User: An arginine on a helix of the target, an archaeal HEPN domain-containing protein, is gripped by both chains of an antibody Fv in the starting model.

Target: MNAESHLKRGKEIRKSIDLLKSDKDHTSSIVELTYGCSMHYIAYGCETRFGAHKDIHTGLQRFLRERDEEEIAIAFGRLETIRHGRWYGGKGNGETVDEVLKILNQIIRWANED

Starting Fv: VH: EVKLHQSGAELVNPGASVKISCKAPGYSLTSFDIEWVKQRPGHGLEWIGEINPLINKKNYNEKFKDKATFTADTSSNTAYMQLSSLTSDDSAVYYCAKNDLQYWGQGTTVTVSS VL: DIELTQSPSSMYASLGERVTITCKASQDYADLLNWFQQKPGKSPKTLIYHADTLGDGVPSRFSGSGSGQDYSLIISSLEFEDMGIYYCLQFAYRTATFGGGTKLELK

A model of the two together, with the target as the first chain:
Amino acid sequence: MNAESHLKRGKEIRKSIDLLKSDKDHTSSIVELTYGCSMHYIAYGCETRFGAHKDIHTGLQRFLRERDEEEIAIAFGRLETIRHGRWYGGKGNGETVDEVLKILNQIIRWANED
Amino acid sequence: EVKLHQSGAELVNPGASVKISCKAPGYSLTSFDIEWVKQRPGHGLEWIGEINPLINKKNYNEKFKDKATFTADTSSNTAYMQLSSLTSDDSAVYYCAKNDLQYWGQGTTVTVSS
Amino acid sequence: DIELTQSPSSMYASLGERVTITCKASQDYADLLNWFQQKPGKSPKTLIYHADTLGDGVPSRFSGSGSGQDYSLIISSLEFEDMGIYYCLQFAYRTATFGGGTKLELK
């Protein structure tokens, strides 16, 4: 998938997240959509910066660190931790949504830096 | 309803410092960023910067990097902005906000005496 | 450097009128553009985030449109309570910029 397709997909998923986030009953869906959305924006930002990207999550943190994107690697790693934590136990739903949206917005802002 | 509560009005001498507090009762500081905004009388809004308490990352508007200092105390769940070397140009209402300026504090008026 | 040009700086409009306020960005930041309303003596209130998503508790007469570099705030039918100053803001990676504001007054 090319960079422009990643950006388009990222924007589509972001609008779905915006529609859901006012409803506390959708926390797990928001976490999953945020994860997928962040992958698309990271792929876009990597392509525009480095002429290369990863389409899958495997090794993505390492790929980013090797290219001096430590802040985005940490952000994505935190998002992965939150996603796995959803499987093993409940957190405060409002705080979880706030945190994943914060992470996503950091990634979006980074991806569109000139 | 999300409410941010700021410390009260300050009347201060030129050259002094002031520290404004911002609390989000019921929410952990590590779950969201805190934004800071300035509004002088008769002027528009100016974005001062933001703090991400989870990773202790701070972004400042270049105009304010030598004026404002952000801190966060997760044990008291309180964010702070310190303004230093105050002049009459620093007389303004200062706001804190969360979730990319979606929820705003009531404002703190700082008056620098002549 | 982000530049955000908001137009008009002030305007008069009648009750029931459709009002359009525009915001032009110097760069495309993936539609991370928000609209705010501020009434005299009050904190700003978020109307629209991410270009077109209505904020919590905001009346449906408010809408946002646009993408890339050109954005609009629309009030479909002006009400008395809508008087105030309107601002756009765009986020970049490590900074954000407000537009200059639009003062909306009743004709």
């Amino acid at each position: 998938m090319n960079a422009e397709s990643h950006l388009k997909r990222g924007k589509e998923i972001r609008k779905s997240i915006d529609l859901l986030k006012s409803d506390k009953d959708h926390t797990s869906s928001i976490v999953e959509l945020t994860y997928g959305c962040s992958m698309h924006y990271i792929a876009y930002g990597c392509e525009t910066r480095f002429g290369a990207h990863k389409d899958i999550h495997t090794g993505l943190q390492r790929f980013l660190r090797e290219r001096d994107e430590e802040e985005i690697a940490i952000a994505f790693g935190r998002l992965e931790t939150i996603r796995h934590g959803r499987w093993y136990g409940g957190k405060g739903n409002g705080e979880t949504v706030d945190e994943v949206l914060k992470i996503l917005n950091q990634i979006i802002r980074w991806a569109n830096e000139d | 309803e999300v409410k941010l509560h700021q410390s009260g009005a300050e009347l201060v001498n030129p050259g002094a410092s002031v520290k404004i507090s911002c609390k989000a009762p019921g929410y952990s500081l590590t779950s969201f960023d805190i934004e800071w905004v300035k509004q002088r009388p008769g002027h528009g809004l100016e974005w001062i910067g933001e703090i991400n308490p989870l990773i202790n990352k701070k972004n400042y508007n270049e105009k304010f990097k030598d004026k404002a200092t952000f801190t966060a105390d997760t044990s008291s769940n309180t964010a702070y902005m310190q303004l230093s070397s105050l002049t009459s140009d620093d007389s303004a209402v200062y706001y804190c906000a969360k979730n990319d300026l979606q929820y705003w504090g009531q404002g703190t008026t700082v008056t620098v005496s002549s | 450097d982000i530049e955000l040009t908001q137009s008009p700086s002030s305007m008069y409009a009648s009750l029931g009128e459709r009002v359009t306020i525009t915001c032009k960005a110097s760069q495309d930041y993936a539609d991370l553009l928000n609209w705010f309303q501020q009434k005299p003596g009050k904190s700003p209130k978020t109307l629209i985030y991410h270009a077109d998503t209505l904020g919590d508790g905001v009346p449906s007469r408010f809408s946002g449109s646009g993408s890339g570099q050109d954005y609009s705030l629309i009030i479909s039918s002006l009400e008395f309570e809508d008087m105030g100053i309107y601002y756009c803001l765009q986020f970049a990676y490590r900074t954000a910029t407000f537009g200059g504001g639009t003062k909306l007054e009743l004709k």

How do they meet?

Reply: That arginine is target Arg109, with each chain numbered sequentially rather than by an antibody scheme. It forms a salt bridge with VH Glu50 and lies against VL Leu32, Phe91 and Tyr93. Elsewhere, VH loops reach target Glu95, Asp98 and Lys102, while VL CDR-L2 meets target Lys15 and Asp18. All structures and binding outcomes here are computed estimates, not measurements.

User: The first step combines VH Asp100Glu and VL Tyr93Arg. What happens?

Reply: VH Asp100 in CDR-H3 hydrogen-bonds to target Asn105. VL Tyr93 in CDR-L3 hydrogen-bonds to target Glu71 and rests on Arg109, Trp110 and Glu113. The pair is predicted to strengthen binding and becomes the running best. The longer glutamate leans on target Asn105, and the arginine lies along target Arg109, Trp110 and Asp114. VL Asp28 and Asp31 also gain salt bridges to target Lys11. The acidic surroundings may suit arginine despite nearby target Arg49, but neither mutation is tested alone.

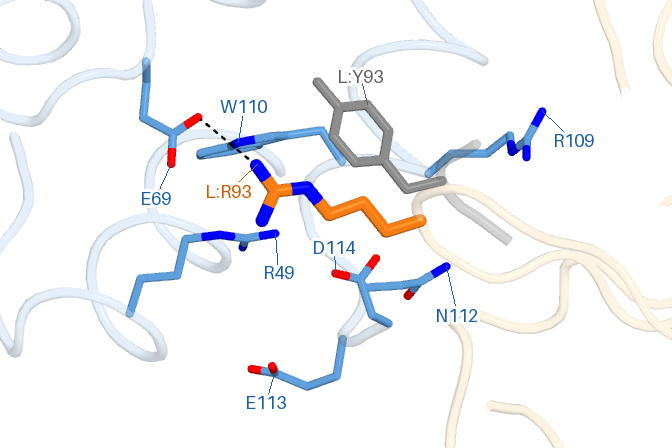
VL Tyr93Arg near target Arg109, Trp110 and Asp114, with the old side chain gray, the new one orange and target residues blue. Only one of the repeated predictions is pictured each time, with dashes for its possible hydrogen bonds; only those that persist from model to model count as bonds in the text.

User: What about VL Leu32Ser with VL Ala92Ser?

Reply: VL Leu32 in CDR-L1 covers target Ile108 and Arg109, and the backbone of VL Ala92 hydrogen-bonds to that arginine. Predicted affinity decreases sharply, and no reliable binding arrangement emerges. Small, polar serine probably cannot replace leucine's nonpolar cover, although either mutation could contribute.

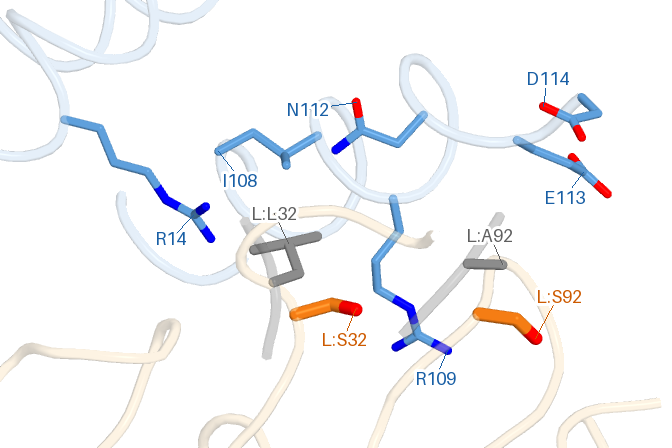
VL Leu32Ser and Ala92Ser beside target Ile108 and Arg109.

User: How do VH Pro53Thr and VL Phe91Leu fare?

Reply: The CDR-H2 proline grazes target Lys102, and the CDR-L3 phenylalanine presses on target Arg109. The pair is predicted to be tolerated, without enough change to be kept. Leucine still meets Arg109, suggesting that an aliphatic side chain can stand in here, while threonine makes no lasting contact. VH Ile55 gains contact with target Ile74, but hydrogen bonds to target Lys102 and Asp18 disappear.

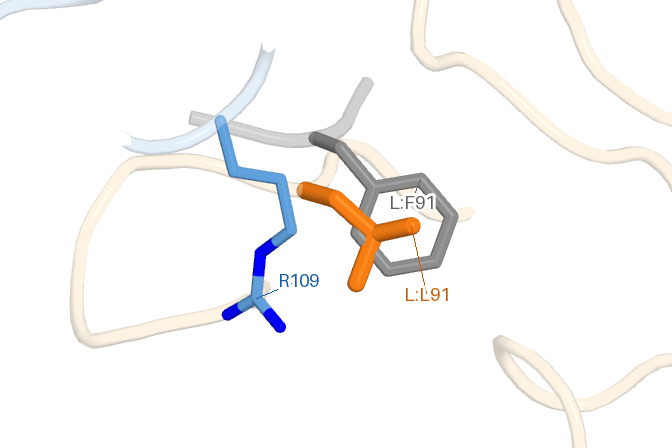
VL Phe91Leu beside target Arg109.

User: And VL Tyr29Asn together with VL Arg93Asn?

Reply: VL Tyr29 in CDR-L1 rests on target Asn112 and bonds to it through the backbone, while VL Arg93 lies along target Arg109, Trp110 and Asp114. This step comes out far behind in the prediction. The Fv cannot be placed with confidence. Shortening both large side chains may remove too much contact around the end of the target helix.

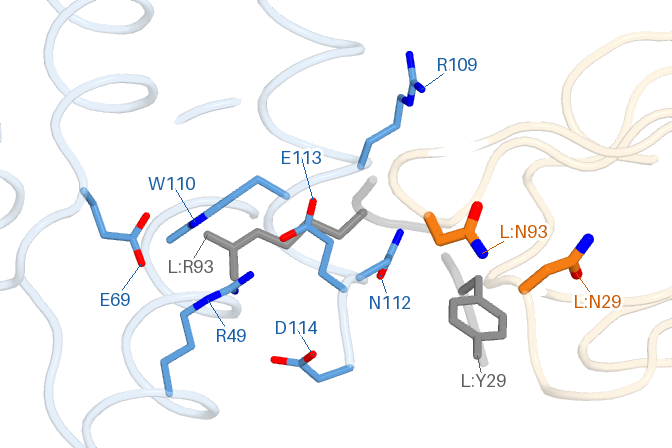
VL Tyr29Asn and Arg93Asn near target Arg109, Trp110 and Asn112.

User: Suppose VL Phe91Leu is paired with VH Leu29Ile instead.

Reply: VH Leu29 in CDR-H1 has no consistent target contact, and VL Phe91 sits against target Arg109. This combination is predicted to weaken binding. The isoleucine also stays clear of the target, the new leucine only brushes target Arg109 and Asn112, and VL Arg93 leaves target Asp114. Since Phe91Leu is tolerated with another partner, its effect may depend on context, or the VH mutation may act indirectly through loop shape.

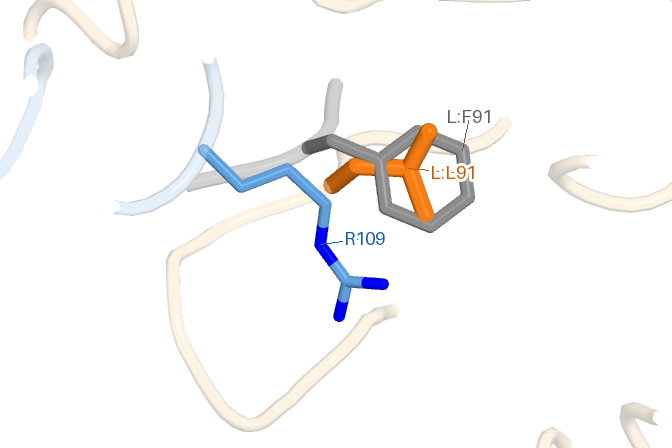
VL Phe91Leu and the neighboring target Arg109.

User: What comes of VL Asp31Gln with VL Arg93Tyr?

Reply: VL Asp31 pairs with target Lys11, and VL Arg93 contacts target Arg109, Trp110 and Asp114. The calculation strongly disfavors the step and gives no dependable complex. Removing both charges may spoil the electrostatic match. Tyrosine fits this position in the starting design, however, so its return alone is an unlikely explanation.

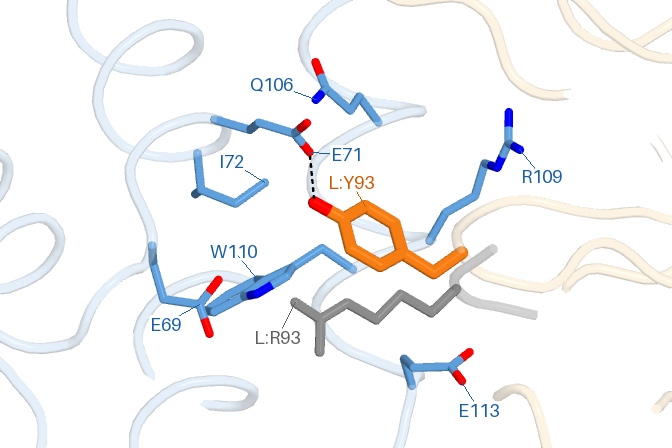
VL Arg93Tyr among target Glu71, Arg109, Trp110 and Glu113.

User: Next are VH Leu29Phe and VL His50Leu.

Reply: VH Leu29 has no regular partner on the target, whereas VL His50 in CDR-L2 hydrogen-bonds to target Asp18. The mutations are predicted to be very damaging, leaving the binding geometry uncertain. Leucine's side chain cannot make that hydrogen bond, and a bulkier phenylalanine might also distort CDR-H1.

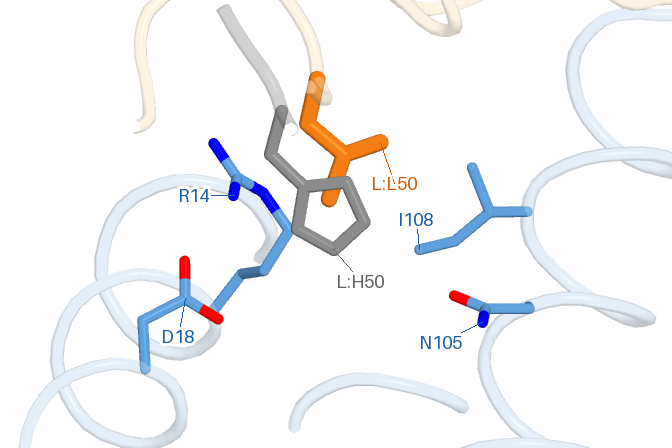
VL His50Leu near target Arg14, Asp18 and Ile108.

User: How about VH Phe32Ile plus VL Tyr29Ile?

Reply: Both old residues hydrogen-bond through their backbones, VH Phe32 to target Lys102 and VL Tyr29 to target Asn112, which it also lies against. Predicted affinity is about unchanged, so the running best stands. VH Ile32 retains the backbone bond, which needs no ring. VL Ile29 loses steady contact and the salt bridges to target Lys11 go, but VH Tyr27 picks up target Glu95 and Asp98, perhaps compensating.

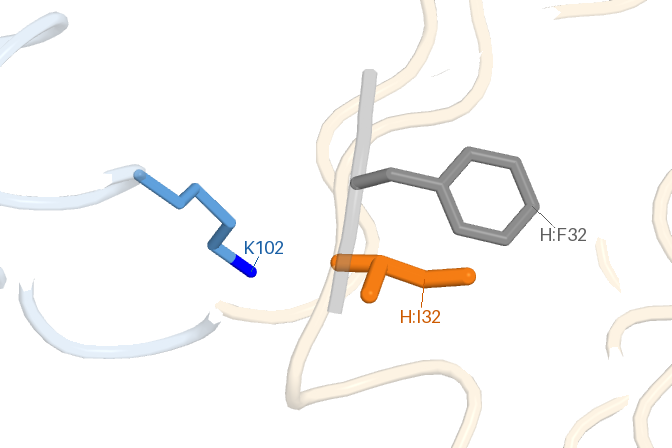
VH Phe32Ile beside target Lys102.

User: What do VH Ser31His and VL Ala30Gln do?

Reply: The serine skims target Glu95, Asp98 and Lys102, and the alanine's backbone bonds to target Arg14. The pair comes out level in the prediction and is not carried forward. Histidine reaches target Glu99, while glutamine keeps the backbone bond and adds contact with target Ile108. The salt bridges to target Lys11 are lost again, possibly offsetting the added packing.

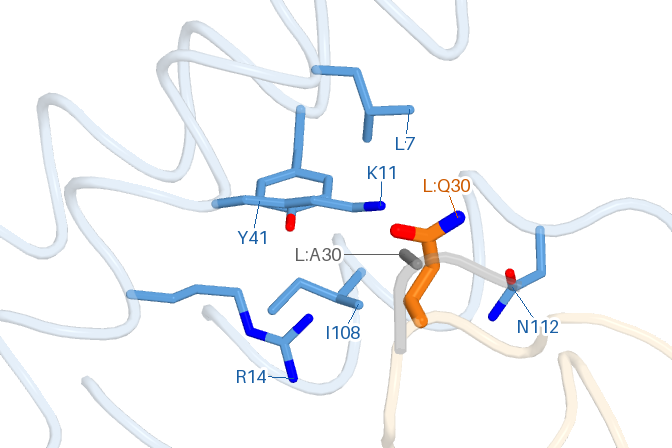
VL Ala30Gln near target Lys11, Arg14 and Ile108.

User: And VH Leu29Val with VL Tyr29Phe?

Reply: VH Leu29 makes no stable target contact, and VL Tyr29 holds target Asn112. Binding is predicted to weaken greatly, with no trustworthy placement of the Fv. The contacts do not explain so large an effect from such conservative mutations.

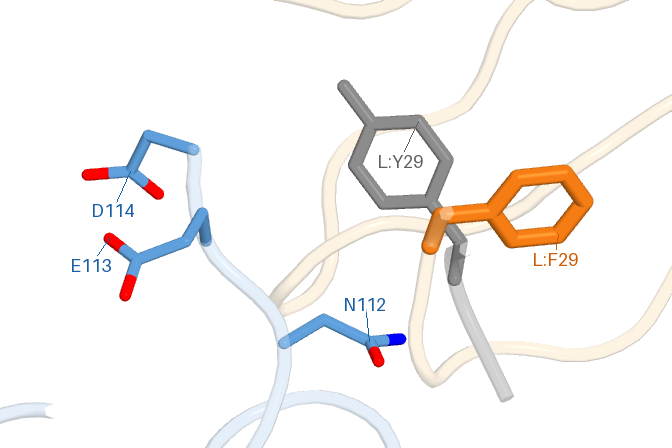
VL Tyr29Phe, overlaid on the earlier design's pose, near target Asn112, Glu113 and Asp114.

User: What follows from VL Leu32Trp and VL Arg93Glu?

Reply: Both old residues flank target Arg109, with the leucine also on target Ile108 and the arginine on target Trp110 and Asp114. Predicted affinity decreases steeply, and the complex is left unresolved. Tryptophan may be too bulky for the leucine's place, and glutamate would bring negative charge toward target Glu113 and Asp114.

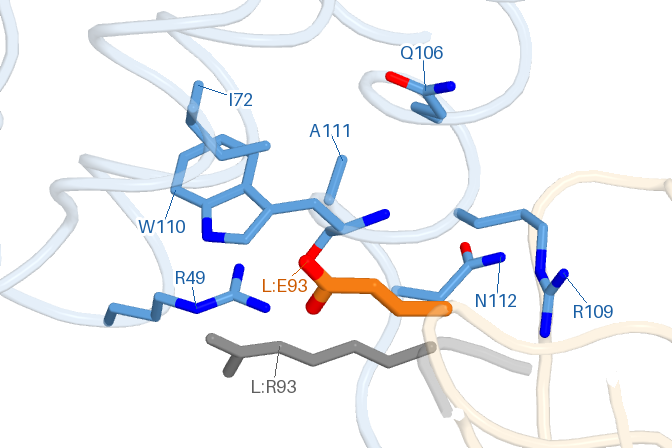
VL Arg93Glu, overlaid on the earlier design's pose, near target Arg49, Arg109 and Trp110.

User: How does VH Leu54Val do alongside VL Tyr29His?

Reply: VH Leu54 in CDR-H2 makes only glancing contact with target Lys102, and VL Tyr29 sits on target Asn112. The pair is heavily disfavored by the calculation, which finds no convincing fit. The cause is unclear, since the earlier isoleucine variant gives up the Asn112 contact without an overall penalty.

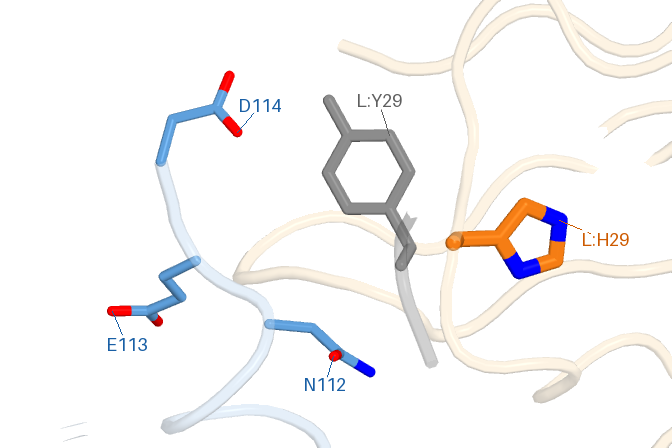
VL Tyr29His beside target Asn112, Glu113 and Asp114.

User: What about VL Asp31Phe and VL Thr95Asn?

Reply: The aspartate forms a salt bridge with target Lys11, and the CDR-L3 threonine just reaches target Arg109. This variant falls far behind in the prediction and has no well-defined binding mode. Other variants lose that salt bridge without falling behind, so the ring's bulk or the change near Arg109 may matter more.

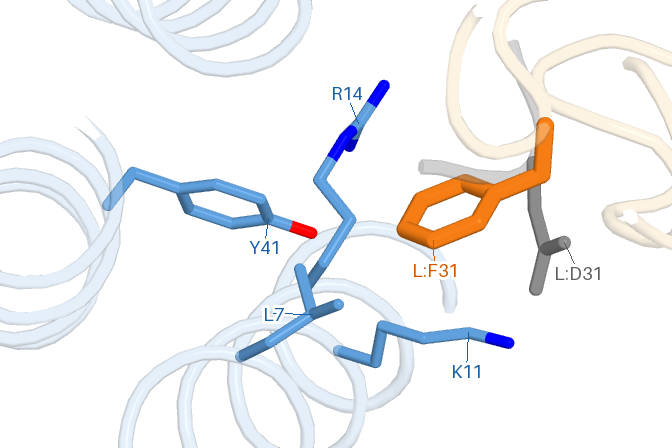
VL Asp31Phe near target Leu7, Lys11, Arg14 and Tyr41.

User: And VH Phe32Arg with VH Glu35Ser?

Reply: In CDR-H1, the backbone of Phe32 bonds to target Lys102, and Glu35 lies at the edge of target Arg109. The step is predicted to be severely damaging, and its contacts cannot be assigned reliably. Adding a positive charge and removing a negative one near these basic target residues plausibly works against association.

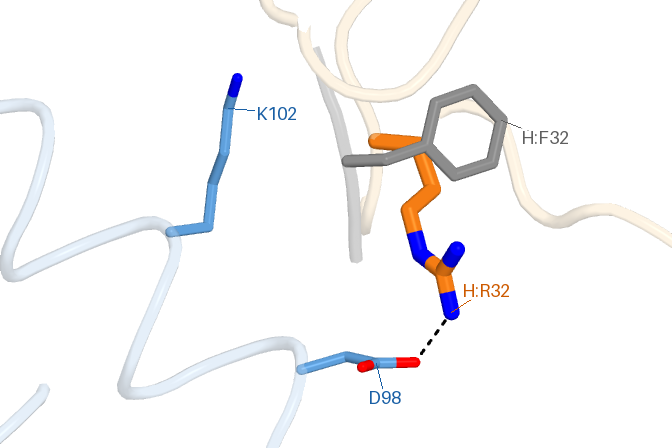
VH Phe32Arg near target Asp98 and Lys102.

User: What happens with VH Asp33Asn and VL Asp28Tyr?

Reply: VH Asp33 in CDR-H1 scarcely meets target Lys102, while VL Asp28 in CDR-L1 pairs with target Lys11. The mutations are predicted to be advantageous, and both join the running best. Asparagine settles against Lys102, and tyrosine replaces the salt bridge with a hydrogen bond to Lys11. VH Tyr27 gains target Glu95, and VH Ser31 bonds to target Lys91 and Glu99, although VL gives up some contacts with target Lys11, Asn112 and Asp114. Closer seating of CDR-H1 may outweigh those losses, but the credit belongs to the pair.

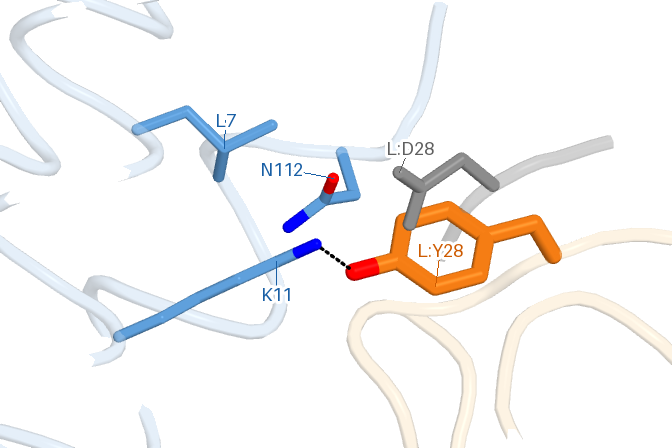
VL Asp28Tyr near target Leu7, Lys11 and Asn112.

User: How do VH Glu50Trp and VH Asn52Tyr compare with that design?

Reply: In CDR-H2, Glu50 makes the salt bridge to target Arg109, and Asn52 hydrogen-bonds to target Lys102. Predicted affinity decreases markedly, with no credible docked arrangement. Large aromatic rings probably crowd this polar region, besides removing a countercharge for Arg109.

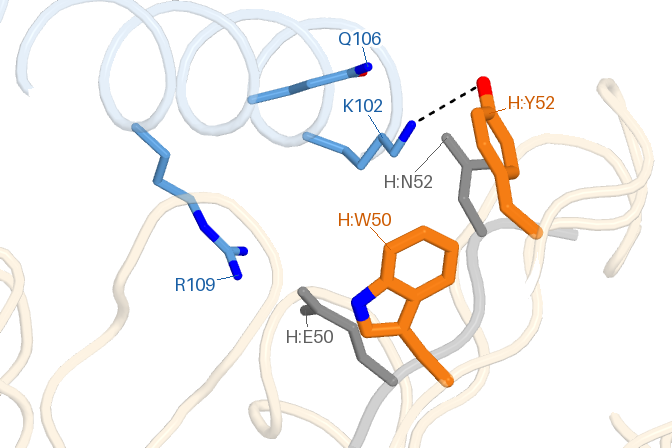
VH Glu50Trp and Asn52Tyr near target Lys102, Gln106 and Arg109.

User: And VL Tyr29Arg with VL Ala30Gly?

Reply: VL Tyr29 now rests on target Asn112 and Glu113, and the VL Ala30 backbone bonds to target Arg14. The pair comes out ahead in the prediction and becomes the running best. Arginine forms a salt bridge with target Asp114, and glycine preserves the backbone bond. VL Arg93 and Arg94 gain salt bridges to target Glu71, while VH Lys57 stops packing against it. Positive charge likely suits this acidic patch, and glycine may help the loop adjust.

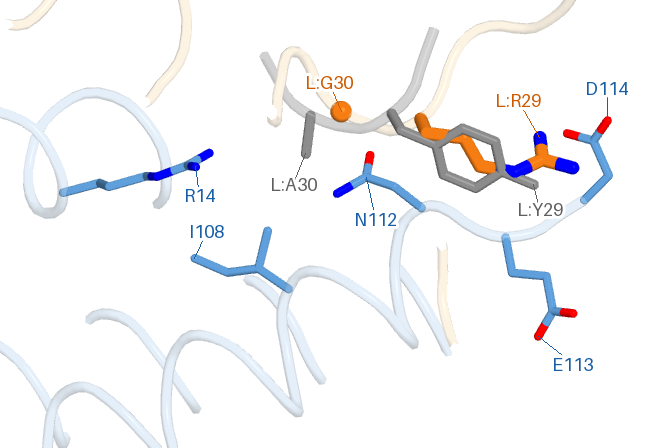
VL Tyr29Arg and Ala30Gly near target Arg14, Asn112, Glu113 and Asp114.

User: Which design is best overall?

Reply: This latest one, which has a confidently modelled interface and is predicted to bind far better than the start. It carries VH Asp33Asn and Asp100Glu, plus VL Asp28Tyr, Tyr29Arg, Ala30Gly and Tyr93Arg.

Its sequence: VH: EVKLHQSGAELVNPGASVKISCKAPGYSLTSFNIEWVKQRPGHGLEWIGEINPLINKKNYNEKFKDKATFTADTSSNTAYMQLSSLTSDDSAVYYCAKNELQYWGQGTTVTVSS VL: DIELTQSPSSMYASLGERVTITCKASQYRGDLLNWFQQKPGKSPKTLIYHADTLGDGVPSRFSGSGSGQDYSLIISSLEFEDMGIYYCLQFARRTATFGGGTKLELK

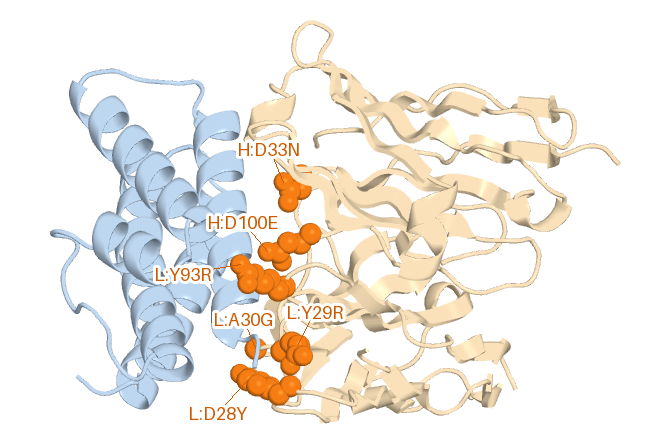
The final complex, with the target pale blue, the binder pale orange and side chains that differ from the start as orange spheres.

User: What does this target want from a binder?

Reply: The predictions favor enclosing target Arg109 with an acid at VH 50, nonpolar leucine and phenylalanine at VL 32 and 91, and backbone hydrogen bonds from CDR-L3. They favor arginines at VL 29, 93 and 94, facing the acidic patch of target Glu69, Glu71, Glu113 and Asp114. Compact polar side chains at VH 33 and 52 suit target Lys102, while hydrogen-bonding ones at VH 100 and VL 50 meet target Asn105 and Asp18, respectively.

The calculations disfavor designs with serine or tryptophan at VL 32, an acid at VL 93, large aromatics at VH 50 and 52, or extra positive charge at VH 32. Replacing VH Leu29, VL Asp31 or VL His50 also accompanies predicted losses. Because every step changes two residues, these preferences are inferences from pairs.